Scientist: A glutamate juts from a helix of our target, an XRE family transcriptional regulator from Oceanospirillales, and an antibody Fv is modelled against it.

The target reads: MDSLSKRFGRRVKEVRCSLNITQEQLADMADIDRGHMGHIERGTKCPSLNKVEQIAKALNVQEHMLMRD

The starting Fv reads: VH: EVQLVESGGGLVKPGGSLRLSCAASGFTFSEHIMSWVRQTPEKRLEWVATILALGEVKYFPDSVQGRFTISRDNAKNSLYLQMNSLRAEDTAVYYCARNIVVNYIAFMESWGQGTTVTVSS VL: DIVMTQTPLSLSVTPGQPASISCKSSQSVVNNRGNNLLNWYLQKPGQSPQLLIYLASNRASGVPDRFSGSGSGTDFTLKISRVEAEDVGVYYCLQGLGQVQTFGGGTKVEIK

How do they meet?

Colleague: That glutamate is E14, which hydrogen-bonds to the CDR-H2 backbone. CDR-H3 lies against L19, N20, I21 and M29, and CDR-L3 reaches N60. Bare residue names belong to the target, while H: and L: mark the binder's heavy and light chains, each numbered sequentially. Every structure and binding effect we discuss is computed, and nothing is measured.

Scientist: What happens with G to K at position H:55, R to V at L:33, L to S at L:97 and G to Q at L:98?

Colleague: Predicted binding is greatly reduced from the start, our reference until something beats it. The glycines normally offer backbone hydrogen bonds to E14 and N60, and the mutant has no reliable placement. Side chains may strain those turns, but no swap is isolated.

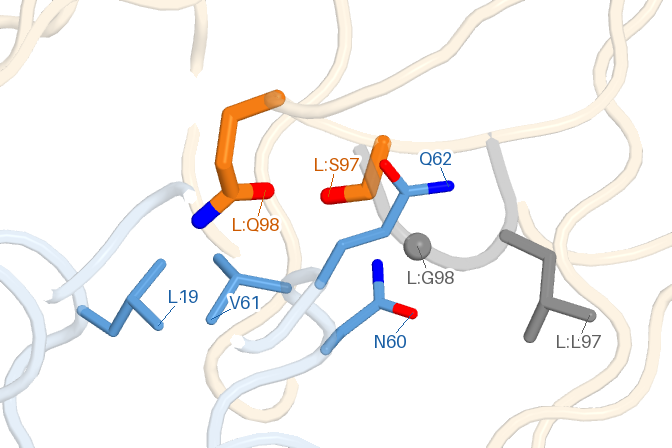
G to Q at L:98 and L to S at L:97 are overlaid on the reference pose near N60 and V61, with old side chains gray, new ones orange and target residues blue. These views use one predicted model apiece and draw its polar contacts as dashes; some don't hold up in repeat predictions, and the text doesn't count them.

Scientist: And L to K at H:54 with R to V at L:33?

Colleague: Predicted binding is essentially unchanged. Lysine still rests against E14, though without leucine's backbone hydrogen bond. In CDR-L1, valine gives up arginine's contact with M29, which suggests that contact is dispensable.

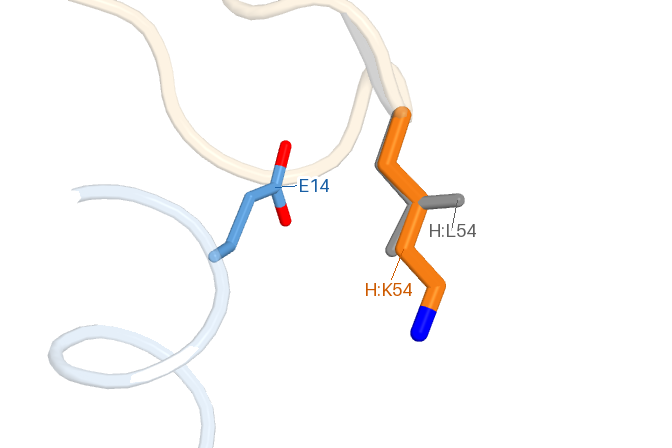
L to K at H:54 is shown beside target E14.

Scientist: What about L to T at H:52 with L to Y at H:54?

Colleague: Predicted affinity is far lower. H:L52 covers E14, V15 and S18 in the reference, H:L54 touches E14, and the mutant's position is uncertain. Short, polar threonine may cover that helix poorly, although tyrosine could share the blame.

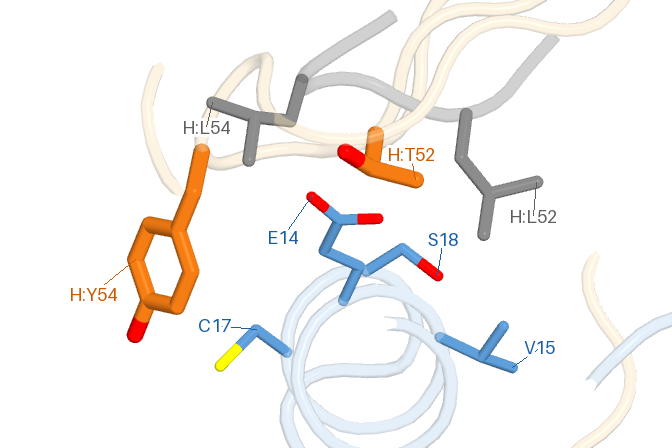
L to T at H:52 and L to Y at H:54 appear with E14, V15, C17 and S18.

Scientist: Take E to Q at H:56, Y to K at H:59, R to P at L:33 and L to V at L:97.

Colleague: Predicted binding falls sharply. The original residues meet E14, M65, M29 and, faintly, N60, respectively, but no dependable arrangement emerges for their replacements. Losing the aromatic ring against M65 or constraining CDR-L1 with proline might contribute.

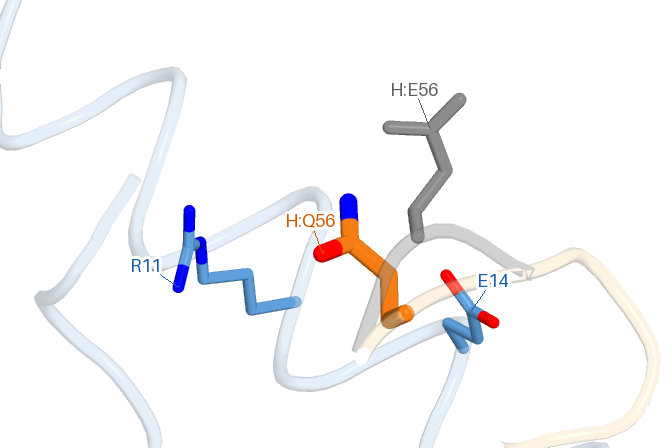
E to Q at H:56 is superimposed on the reference pose near R11 and E14.

Scientist: How about L to R at H:52, G to K at H:55, G to L at L:96 and L to Q at L:97?

Colleague: This mutant has much lower predicted affinity, and its docking is unresolved. It puts a charge where leucine covers V15 and enlarges glycines whose backbones bond to E14 and N60. Either could spoil the fit.

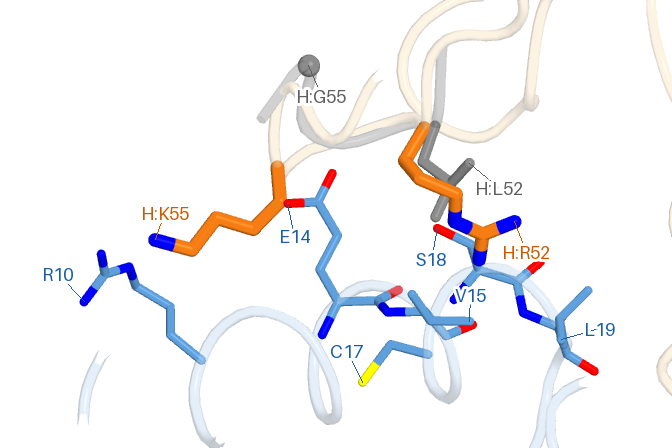
L to R at H:52 and G to K at H:55 are overlaid on the reference pose by E14, V15 and S18.

Scientist: And L to V at H:52, L to H at H:54, Y to V at H:59 and L to Q at L:37?

Colleague: Predicted binding is strongly reduced, with no trustworthy structure to inspect. Valines may be too short to replace H:L52 against the helix and H:Y59 against M65. The other swaps alter residues that touch E14 and graze N60, so the cause stays open.

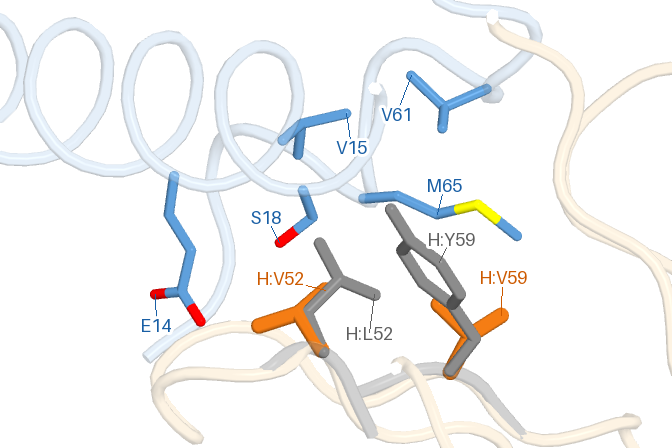
L to V at H:52 and Y to V at H:59 are placed on the reference pose near V15, S18 and M65.

Scientist: What comes of I to G at H:33, R to S at L:33, L to R at L:37 and G to S at L:98?

Colleague: A large drop in predicted affinity. Glycine removes the CDR-H1 side chain that rests on S18. L:S33 and L:R37 make no lasting contact, and L:S98 merely brushes N60 where glycine forms a backbone hydrogen bond. H:Y104 also leaves M29, so the damage looks distributed.

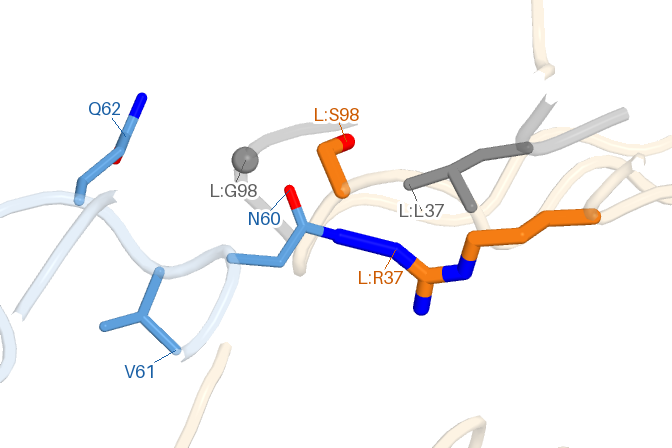
G to S at L:98 and L to R at L:37 are shown with N60, V61 and Q62.

Scientist: And G to R at H:55 with V to L at H:101?

Colleague: Predicted binding is much reduced, and no convincing complex forms. H:G55 normally bonds to E14 while H:V101, in CDR-H3, sits against L19. Both swaps add bulk where room may be scarce.

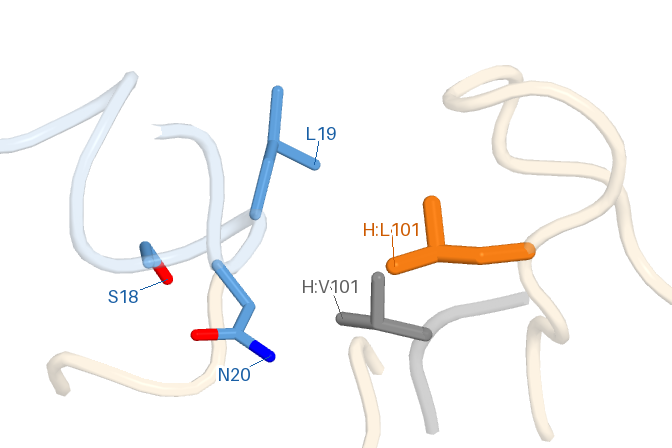
V to L at H:101 appears beside S18, L19 and N20.

Scientist: What about E to I at H:56 with V to L at H:57?

Colleague: Predicted binding is improved, and this mutant becomes the reference. Both CDR-H2 positions keep their backbone bonds to E14. Isoleucine adds packing against E14 and removes a negative charge near it, a plausible benefit. Leucine keeps valine's packing against R11 but not E14 or V15. The contacts of H:L52 with S18 and L:R33 with M29 also fade, so a better design need not touch more.

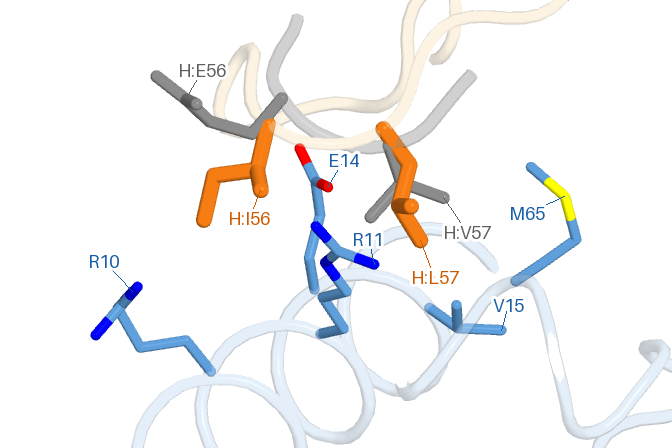
V to L at H:57 and E to I at H:56 are shown with R10, R11, E14 and V15.

Scientist: From there, what of L to G at H:54, I to T at H:56, L to H at H:57 and R to A at L:33?

Colleague: Predicted affinity is far lower. The binder shifts, and H:54 through H:57 lose their backbone bonds to E14, while H:A53 lets go of S18. Threonine makes its own hydrogen bond to E14 and histidine lies against R11, E14 and V15, apparently without compensating.

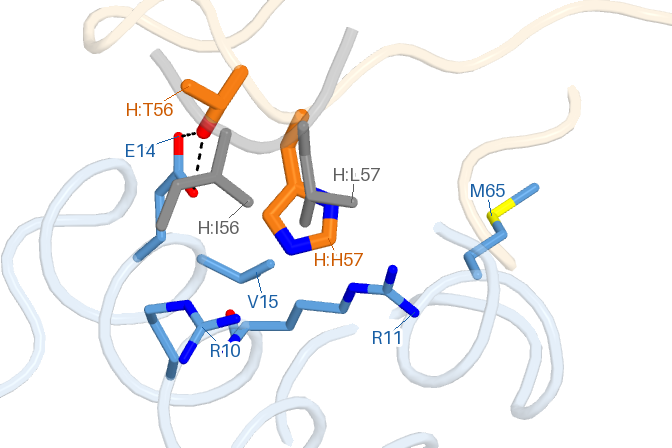
L to H at H:57 and I to T at H:56 appear near R11, E14 and V15.

Scientist: Consider L to F at H:54, G to L at H:55, I to A at H:56 and Y to L at H:59.

Colleague: That greatly reduces predicted binding. Phenylalanine meets C17 and S18 instead of E14, H:L55 only leans on E14, and alanine disengages. H:L59 still reaches M65 and the light chain gains some contacts, so I suspect the loop's lost backbone bonds to E14.

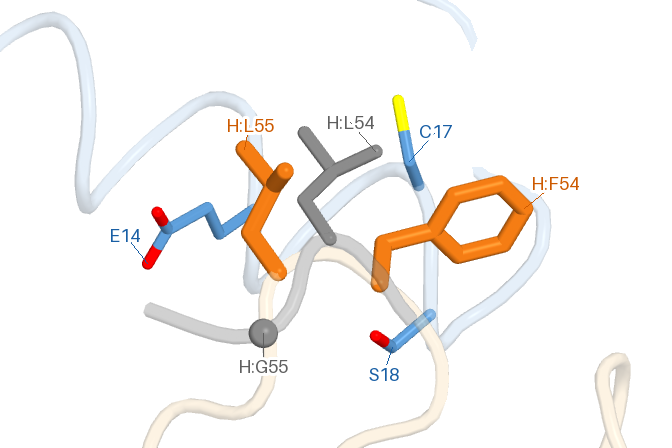
L to F at H:54 and G to L at H:55 are drawn with E14, C17 and S18.

Scientist: Consider L to F at H:54, V to A at H:101, N to Q at H:103 and L to I at L:97.

Colleague: Predicted affinity is higher, and all four swaps enter the reference. With H:G55 intact, phenylalanine keeps the backbone bond to E14 and extends the packing to K13 and C17. Alanine retains L19 but drops N20, and H:L52 regains S18. Neither H:103 nor L:97 engages the target steadily, before or after. The broad ring is a likely contributor, though it is not tested alone.

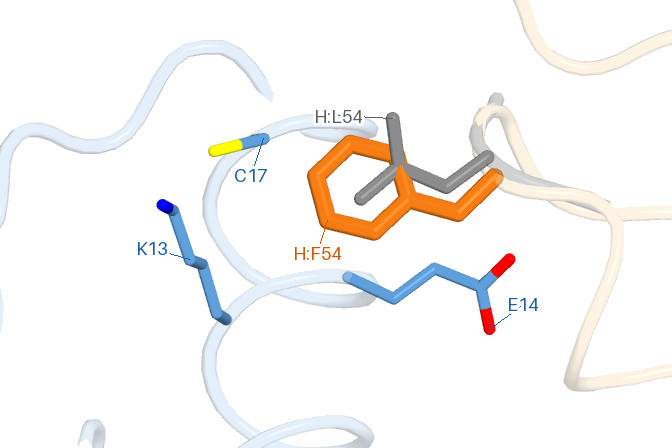
L to F at H:54 is shown with K13, E14 and C17.

Scientist: What follows from A to T at H:53, I to R at H:56, A to V at H:101 and Q to T at L:99?

Colleague: Predicted binding is severely reduced. The binder moves, and these positions lose their respective holds on S18, on R10 and E14, on L19 and on the N60 backbone. Arginine near R10 could be repelled, but that is only an inference.

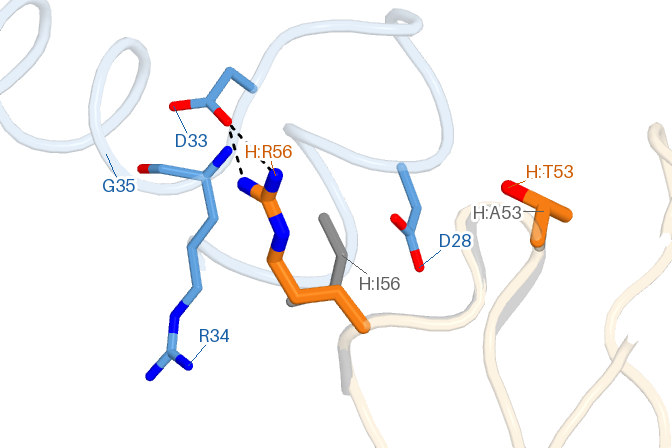
I to R at H:56 and A to T at H:53 appear near D28, D33, R34 and G35, with the reference binder overlaid on the mutant's pose.

Scientist: And A to T at H:53, G to A at H:55, L to F at H:57 and Y to I at H:104?

Colleague: Predicted affinity drops steeply, which the contacts do not readily explain. Threonine adds a hydrogen bond to S18, alanine keeps the E14 bond, and phenylalanine reaches beyond R11 as far as M65 and L66. Against that, isoleucine lacks tyrosine's bond to Q25, H:F54 leaves C17, H:Y59 leaves M65 and L:R33 releases the A58 backbone. The added bulk may displace its neighbours.

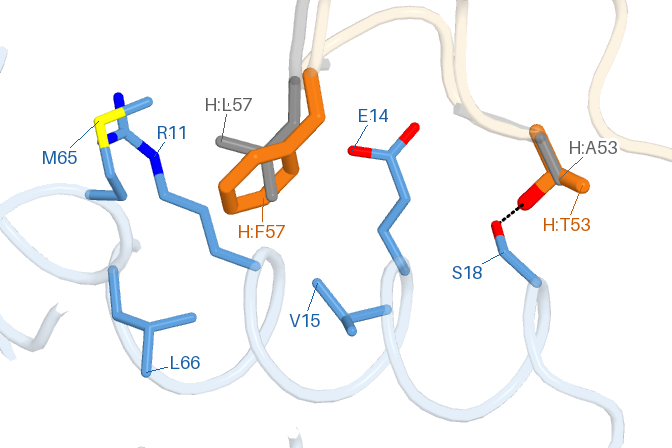
L to F at H:57 and A to T at H:53 are drawn with R11, E14, S18, M65 and L66.

Scientist: How about Y to F at H:104 with R to S at L:33?

Colleague: Predicted binding is about the same, so the reference stands. Phenylalanine still covers N20, I21 and M29, and touches Q25 without hydrogen-bonding to it. Serine loses the A58 bond, while L:N32 gains a backbone bond to N60. The ring seems to matter more than its hydroxyl.

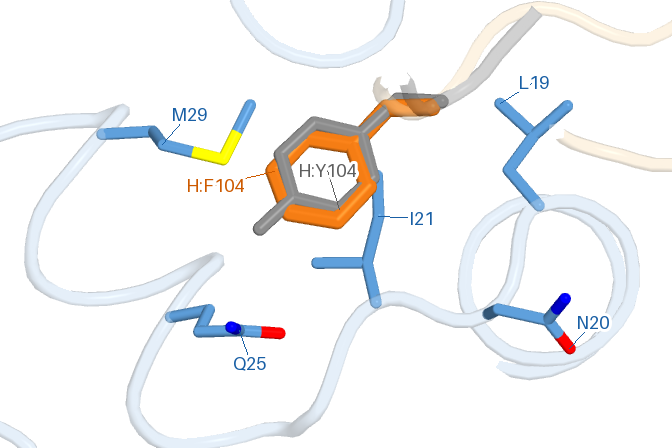
Y to F at H:104 appears among N20, I21, Q25 and M29.

Scientist: Take A to T at H:53, I to R at H:56, A to V at H:101 and Y to G at H:104.

Colleague: Much lower predicted affinity results, with no settled binding mode. Glycine strips away the ring covering I21 and M29. However, the other swaps, at positions facing S18, E14 and L19, also occur in a poor mutant that keeps the ring.

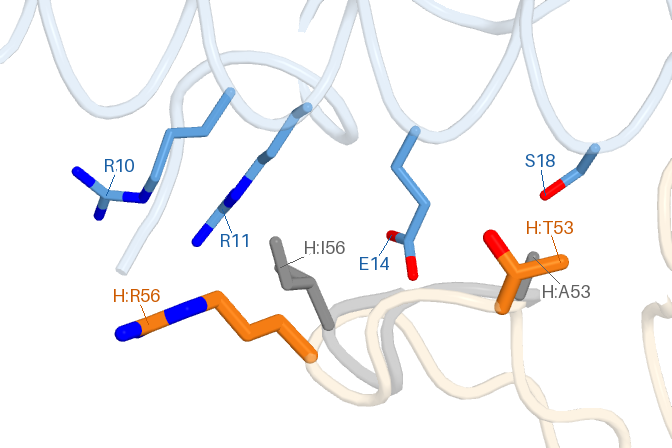
I to R at H:56 and A to T at H:53 are superimposed on the reference pose near R10, E14 and S18.

Scientist: What about I to V at H:33, I to L at H:56, Y to F at H:104 and N to T at L:31?

Colleague: Predicted binding is practically unchanged, and none is carried forward. Valine keeps S18, leucine keeps R10 and E14, and phenylalanine covers tyrosine's patch without the Q25 bond. Threonine loses only a glancing contact with N60. Similar hydrophobic side chains appear interchangeable at these heavy-chain positions.

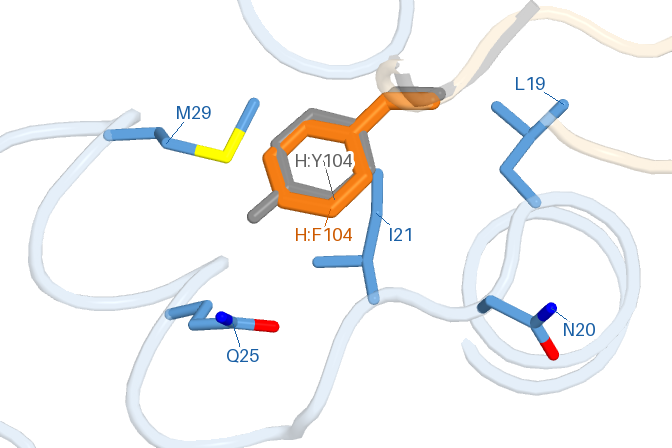
Y to F at H:104 is shown with L19, N20, I21, Q25 and M29.

Scientist: And I to E at H:56, Y to R at H:59, Y to L at H:104 and A to P at H:106?

Colleague: Predicted binding is greatly reduced. Glutamate forms a salt bridge with R10 but sits near the like-charged E14. Arginine scarcely reaches M65, leucine loses the Q25 bond, and L:Q99 releases N60. Proline in CDR-H3 fits closer to L19 than alanine does, but the gains seem outweighed.

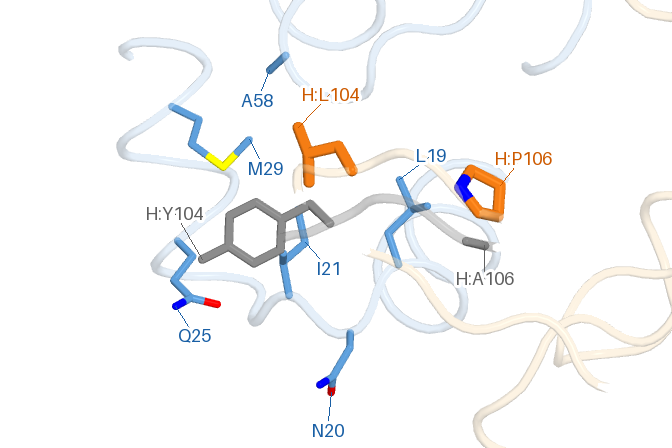
Y to L at H:104 and A to P at H:106 appear with L19, I21, Q25 and M29.

Scientist: Which design comes out best overall?

Colleague: The reference carrying H:F54, H:I56, H:L57, H:A101, H:Q103 and L:I97. Its predicted affinity is far higher than the start's, and its interface is modelled with confidence.

Its sequence is: VH: EVQLVESGGGLVKPGGSLRLSCAASGFTFSEHIMSWVRQTPEKRLEWVATILAFGILKYFPDSVQGRFTISRDNAKNSLYLQMNSLRAEDTAVYYCARNIAVQYIAFMESWGQGTTVTVSS VL: DIVMTQTPLSLSVTPGQPASISCKSSQSVVNNRGNNLLNWYLQKPGQSPQLLIYLASNRASGVPDRFSGSGSGTDFTLKISRVEAEDVGVYYCLQGIGQVQTFGGGTKVEIK

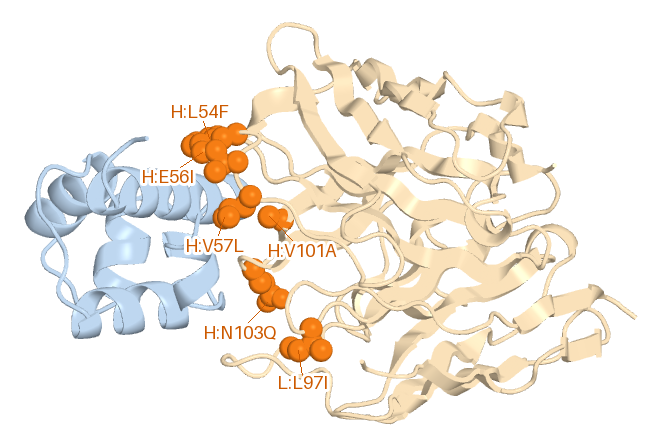
The whole final complex shows the target in pale blue, the binder in pale orange and the side chains that differ from the start as orange spheres.

Scientist: So what does this target want from a binder?

Colleague: The predictions favor a CDR-H2 whose backbone holds E14 from H:54 through H:57. That goes with leucine at H:52, phenylalanine at H:54, glycine at H:55, isoleucine or leucine at H:56 and leucine at H:57. Around it, they favor an aliphatic H:33 and alanine at H:53 against S18, tyrosine at H:59 against M65, a small H:101 against L19, an aromatic H:104 over I21 and M29, and glutamine at L:99 bonding to N60.

They disfavor designs that enlarge H:55 or the CDR-L3 glycines, replace H:L52 or H:Y59, put either charge at H:56 or remove the ring at H:104. Those warnings all come from combined swaps, so the safest reading is to preserve the backbone grip on E14 and build well-fitting hydrophobic contact around it.